The surface this binder covered was a patch of short strands and flanking loops on a bulb-type lectin domain-containing protein from Rotaria sordida. The structures here were modelled rather than measured, so every effect on binding should be read as a prediction.

The target: MSTLGNDFTLNAGCSIISDNAAYYAVMQTDGNFVIYTTHTNRILWASNTMNKGQFPYRLVMQDDGNLVIYDRNNGVTWASNTLNKGAKPHALIMQDDGNLVIYDGNGGVTWATGTVQ

The starting design, an 83-residue helical minibinder: QFKSEKLSKKTAEEAEEIIEAGEELAEEIAEENPELGELAAAFVEEYAEALEEYDDSDAKQLLKQGGKEPFFPLNLLRALRAQ

Computed backbone of the complex, before any changes:
Amino acid sequence: MSTLGNDFTLNAGCSIISDNAAYYAVMQTDGNFVIYTTHTNRILWASNTMNKGQFPYRLVMQDDGNLVIYDRNNGVTWASNTLNKGAKPHALIMQDDGNLVIYDGNGGVTWATGTVQ
Amino acid sequence: QFKSEKLSKKTAEEAEEIIEAGEELAEEIAEENPELGELAAAFVEEYAEALEEYDDSDAKQLLKQGGKEPFFPLNLLRALRAQ
């Protein structure tokens, strides 16, 4: 499943994977959100939030367009900072090209990791 | 083998059932596509390791959502197999 939809949550230990199964993005239990290549487990991108806040962590694709990592106390450890950008609904997609992208309701890009392979 | 001292017996049994089902599904996937089967098994292992970090109340909540969440290991693995 490549898509984290509007108001959906990716809990610690869970992943989204590109349709071609070449890349996956994981909300890790250490608090880091990371894109790996499936073959070599090479890191393409990370939020760099390891050990910030308190477990459990969750990644939320919010209705307001912001992509946010919360800790157990609802503290924000990372955000895409895309609040109110684009039209609802928003979706985070792990793409077959290695890019991780937020699309808005009109198909516009509001955020990307820029990790096209 | 999944084990956790943080989970109640009932919660640990539910977690173990899901993990075992995931392992079986990963083996089925591997029969058709060995590389995809290895990936599926790694997701099950990662999920099992993550569950060891959860306390009982948090794990109960996670497991109740498991059948509905597209990113829960079993649902993810089923989607991989359908490809």

Each round mutated the current lead and was compared with it. Round one paired L39Y with Y54F. L39, in the binder's second helix, rested on target I17 and T38, while loop residue Y54 lay against target F55 and P56 and hydrogen-bonded to the A12 backbone. Predicted affinity decreased sharply, and the binder had no reliable placement. Crowding at 39 or the missing hydroxyl at 54 could have been responsible.

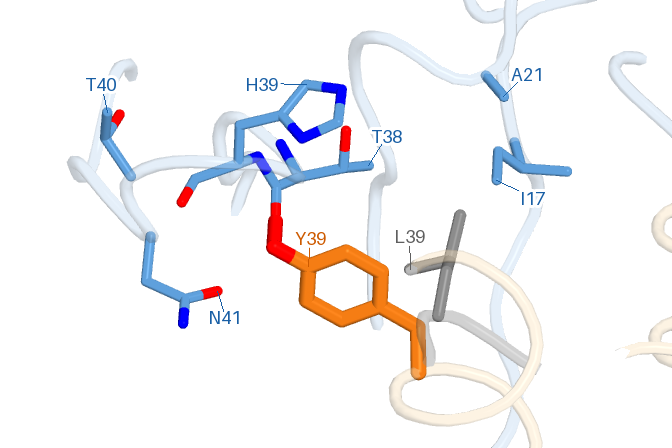
L39Y near target I17, T38 and H39, with the old side chain gray, the new one orange and target residues blue. Throughout, dashed lines are the polar contacts of just the one model drawn; some don't hold up in repeat predictions, and the text doesn't count them.

Round two brought P70F and A79Y. The binder's loop proline sat against target M1 and F8, and A79, in helix 4, just grazed M1. The decrease in predicted affinity was large, with no dependable binding geometry. Perhaps the loop needed proline's rigidity, or the two rings lacked room.

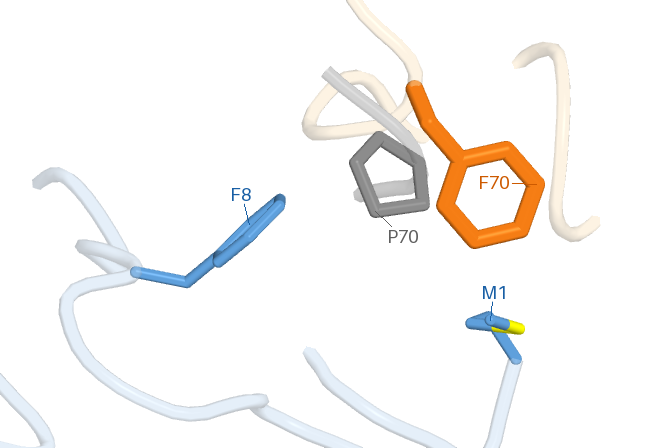
P70F laid onto the earlier design's pose, beside target M1 and F8.

Next came L80Y, at a helix 4 leucine that leaned on target I17. Predicted affinity decreased. The tyrosine made no lasting contact, and binder Q83 lost its hydrogen bond to the target's D19 backbone. A branched aliphatic side chain probably fitted against I17 better than a long, polar-tipped ring.

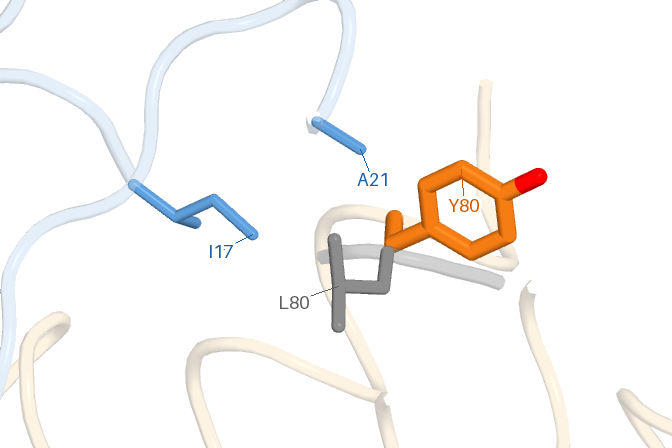
L80Y with target I17 and A21.

Round four tested D55A, in the loop after helix 2, where the aspartate formed a salt bridge with target R72. This single mutation decreased predicted affinity steeply and left the binder's position uncertain. Alanine cannot pair with arginine, so the bridge may have been an anchor, though the aspartate could also have shaped its own loop.

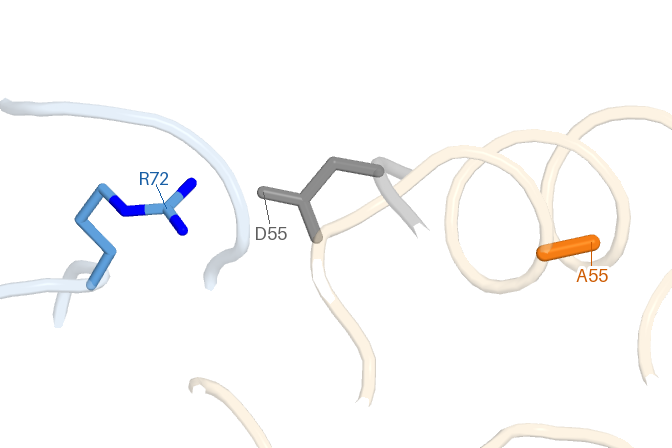
D55A laid onto the earlier design's pose, with target R72.

In round five, F43W came with F71Q. F43, in helix 2, covered target S15, I17 and Y24, and loop residue F71 nestled among target M1, T3, L4, L10 and I16. The pair caused a large decrease in predicted affinity, and no convincing complex emerged. Tryptophan may have been too bulky for the strand surface, but its effect could not be separated from glutamine's.

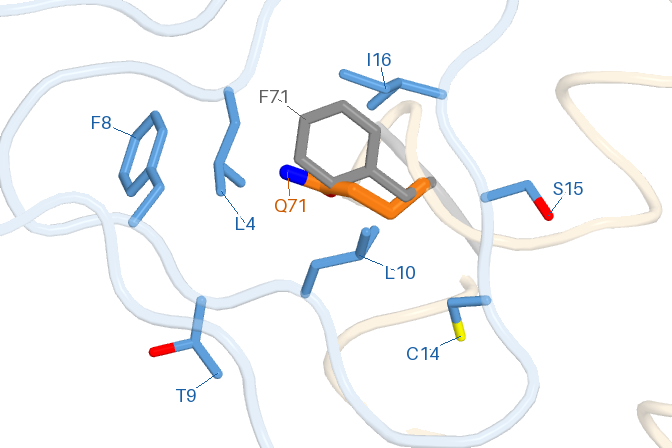
F71Q among target L4, F8, L10 and I16.

Round six combined E53L and D58E. E53, at the end of helix 2, lay on target T29 and F55, while D58, in helix 3, touched target P56 and paired with R72. Predicted affinity was essentially unchanged. Both replacements kept those contacts, suggesting that 53 needed no charge and that 58 could accommodate a longer acid.

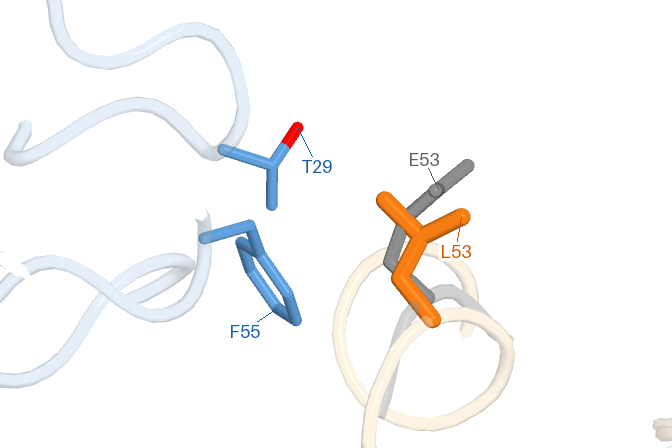
E53L against target T29 and F55.

E53K and L62M followed, changing that same glutamate and a helix 3 leucine that rested on target N11. Here predicted affinity decreased. Lysine stayed on T29 and F55 and even added a hydrogen bond to T29, but methionine only brushed N11, A12 and C14. Looser packing at 62, or an unwelcome positive charge at 53, may have outweighed the new bond.

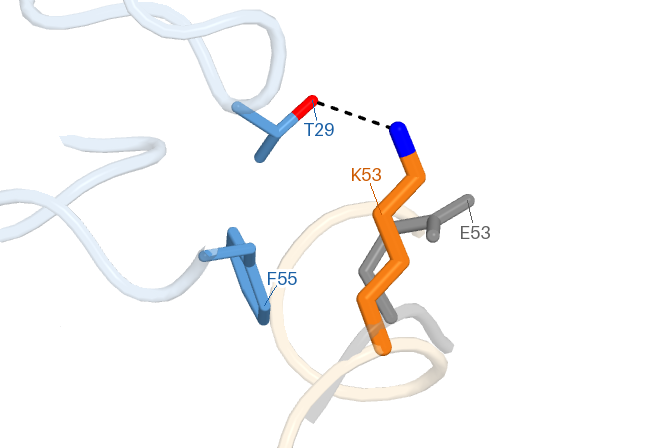
E53K beside target T29 and F55.

Round eight made Q65E, at a helix 3 glutamine that only skimmed target N11. The result was a decrease in predicted affinity. Glutamate held no consistent contact, and so small a change at the interface did not really explain the loss.

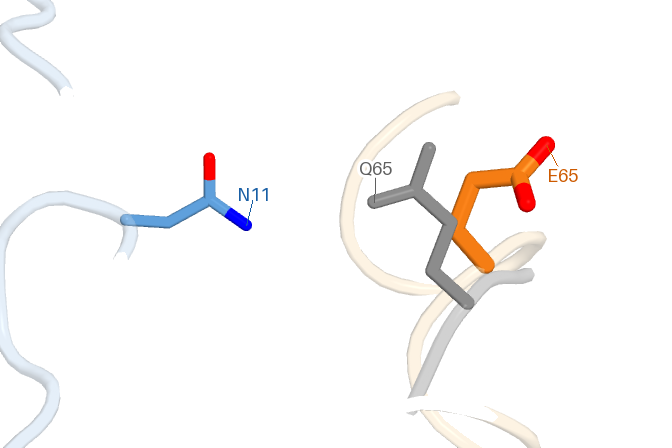
Q65E near target N11.

Round nine tried E53S and L62F, again at the residues lying on target T29 and F55 and on N11. Predicted affinity decreased a great deal. Serine touched F55 alone, while phenylalanine reached N11 and C14. Elsewhere, binder L39 gained target Y24 and binder F72 gained C14, but D58 slipped off P56. Serine may have been too small, or the ring may have shifted the fit; the extra contacts did not compensate.

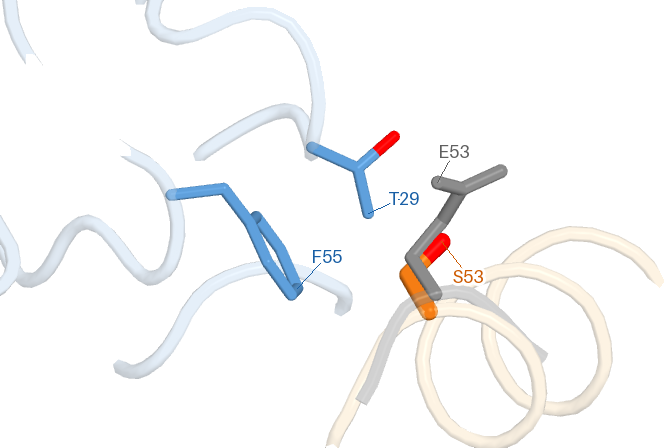
E53S with target T29 and F55.

Round ten changed two helix 2 glutamates, with E46I and E53F. E46 had scarcely reached target Y24, and E53 lay on T29 and F55. Predicted affinity increased, and this became the current lead. Isoleucine settled on target G13, and phenylalanine kept both of the old partners. A glycine leaves room for a branched neighbor and a ring suits the target's F55, so replacing charges with nonpolar surface plausibly helped. Neither mutation could claim the gain alone.

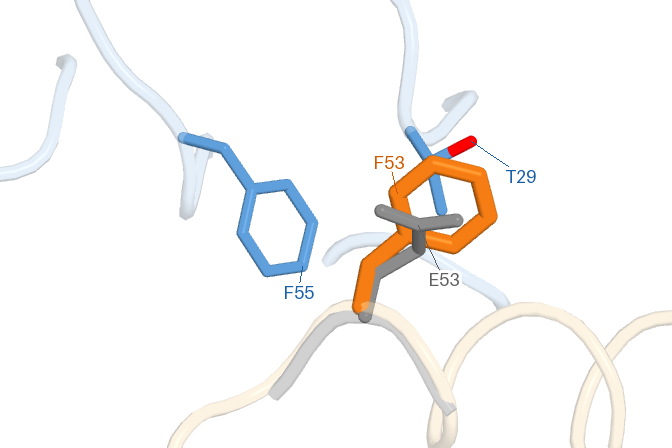
E53F against target T29 and F55.

Onto that design went L36A and D55W. L36, in helix 2, lightly touched target A21, and D55 was bridged to R72. A steep decrease in predicted affinity followed, with no trustworthy placement. As with D55A, losing the acid was a likely cause, although trimming L36 might also have loosened the binder's fold.

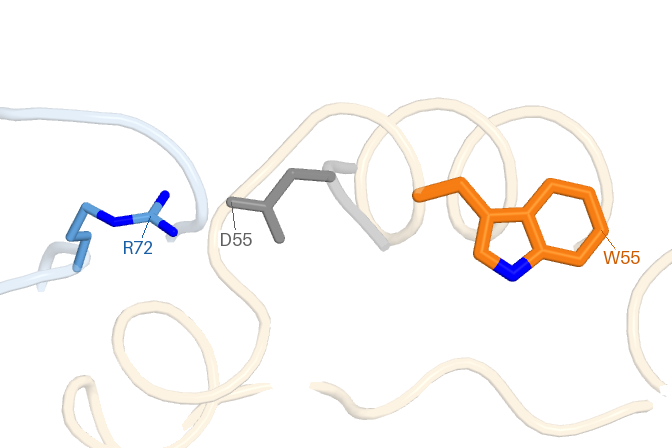
D55W laid onto the earlier design's pose, with target R72.

Round twelve made F43I, at the ring covering target S15, I17 and Y24. Predicted affinity increased, and the mutation joined E46I and E53F in the current lead. Isoleucine itself touched only I17, but binder L39 now reached target A21 and Y24, and I46 reached V26, although D58 lost P56. The smaller side chain probably let helix 2 sit closer to the strands, which would also fit the earlier decrease with tryptophan.

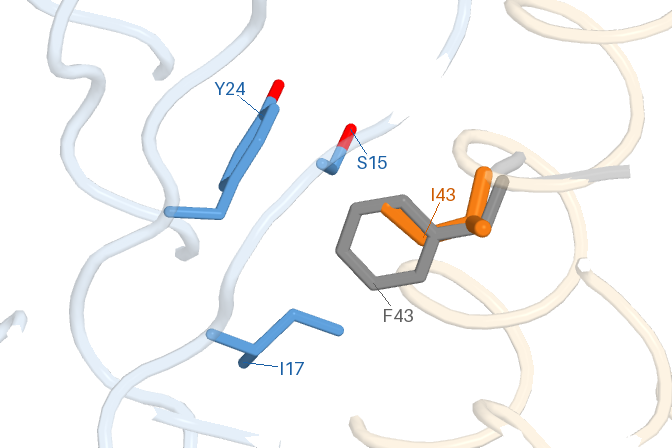
F43I over target S15, I17 and Y24.

Then came L76Y, at a helix 4 leucine lying against target M1 and I17. This decreased predicted affinity. Tyrosine kept both partners and added a hydrogen bond to the M1 backbone, so the contacts did not account for the outcome. The ring may simply have been an awkward fit.

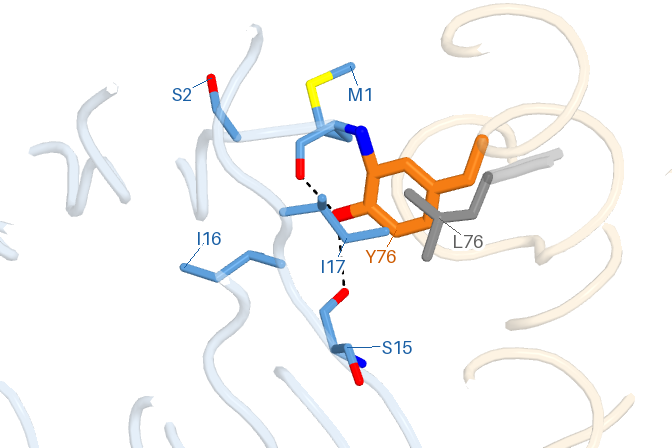
L76Y near target M1, S15 and I17.

Round fourteen tested E35M in helix 2. The glutamate had hydrogen-bonded to target H39 in the starting design but by now just rested against it. Predicted affinity held about level, and the current lead stayed. Methionine lay on H39 too, so the charge apparently contributed little.

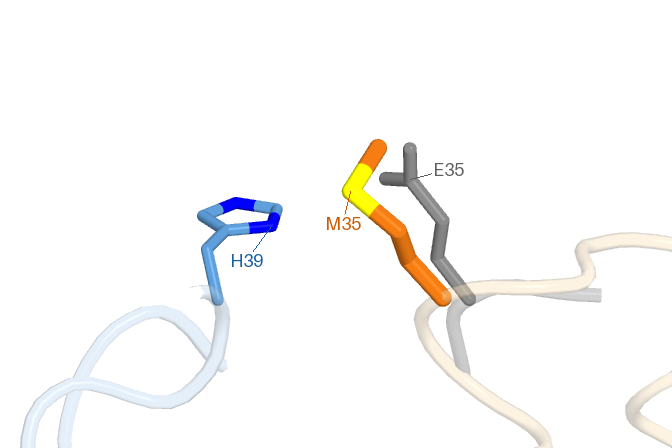
E35M beside target H39.

F71N replaced the loop phenylalanine surrounded by target M1, T3, L4, L10 and I16. Predicted affinity hardly moved, and the mutation was not kept. Asparagine touched only L10, so the ring seemed less important than its many neighbors implied. That cast suspicion on F43W in round five, though glutamine is not asparagine and the background had changed.

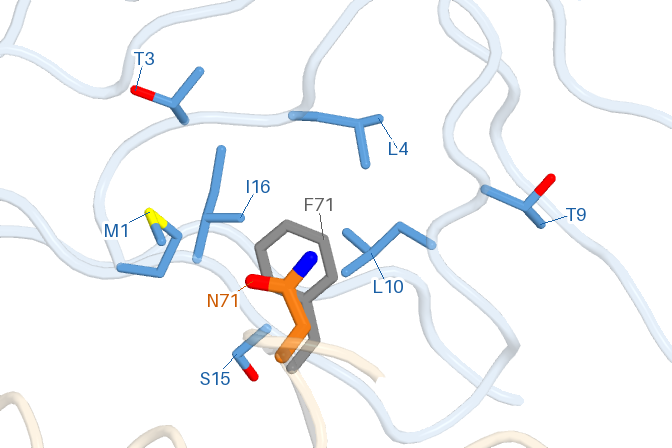
F71N among target M1, L4, L10 and I16.

Round sixteen paired A50V with L76F. A50, in helix 2, sat just within reach of target A12, G13, T29 and F55, while L76 lay on M1 and I17. Predicted affinity decreased drastically, and the model could not place the binder with confidence. Valine may have overfilled a tight gap, and a ring at 76 had already fared poorly, so either could have contributed.

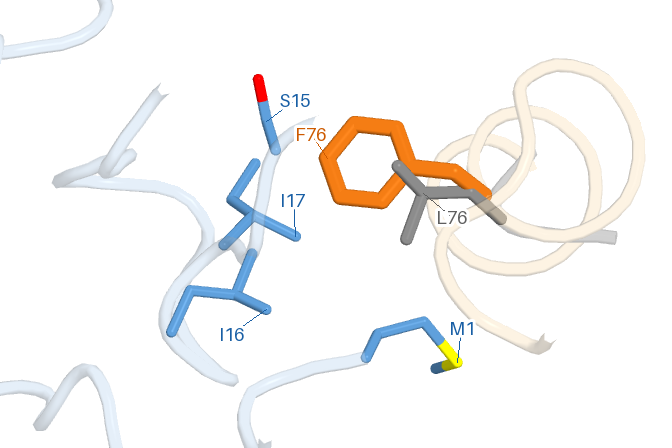
L76F near target M1, I16 and I17.

The best design overall was therefore the one from round twelve, carrying F43I, E46I and E53F. Its interface was modelled with confidence, and its predicted affinity showed a large increase over the start.

Its sequence: QFKSEKLSKKTAEEAEEIIEAGEELAEEIAEENPELGELAAAIVEIYAEALEFYDDSDAKQLLKQGGKEPFFPLNLLRALRAQ

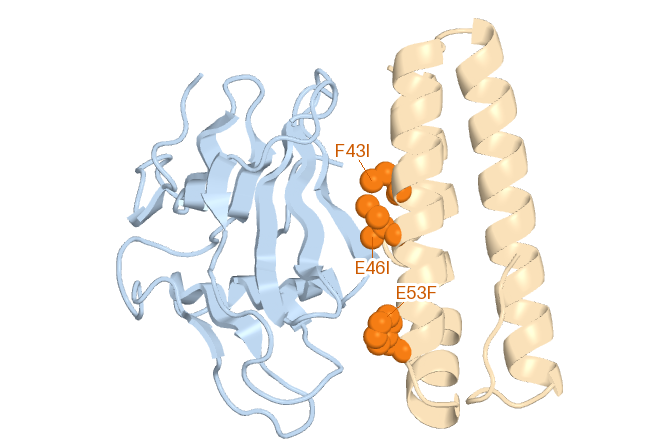
The final complex, with the target pale blue, the binder pale orange and the side chains that differ from the start as orange spheres.

So what did this target want? The predictions favored compact, nonpolar side chains around its I17: isoleucine at binder position 43 and leucines at 39, 76 and 80. They also favored isoleucine at 46, over target G13 and V26, together with phenylalanine at 53, against target T29 and F55. The clearest polar requirement was aspartate at 55, facing target R72, with a second acid at 58. Binder Y54, L62, P70 and A50 looked worth keeping, though each was only changed alongside another mutation, whereas 35 and 71 tolerated the single substitutions tried there.

The things to avoid were aromatic rings at 76 and 80, extra bulk at 43 and probably at 39 and 50, a negative charge at 65, and removal of the acid at 55. In these predictions, a close fit along helix 2 appeared to matter more than an added hydrogen bond or a larger side chain.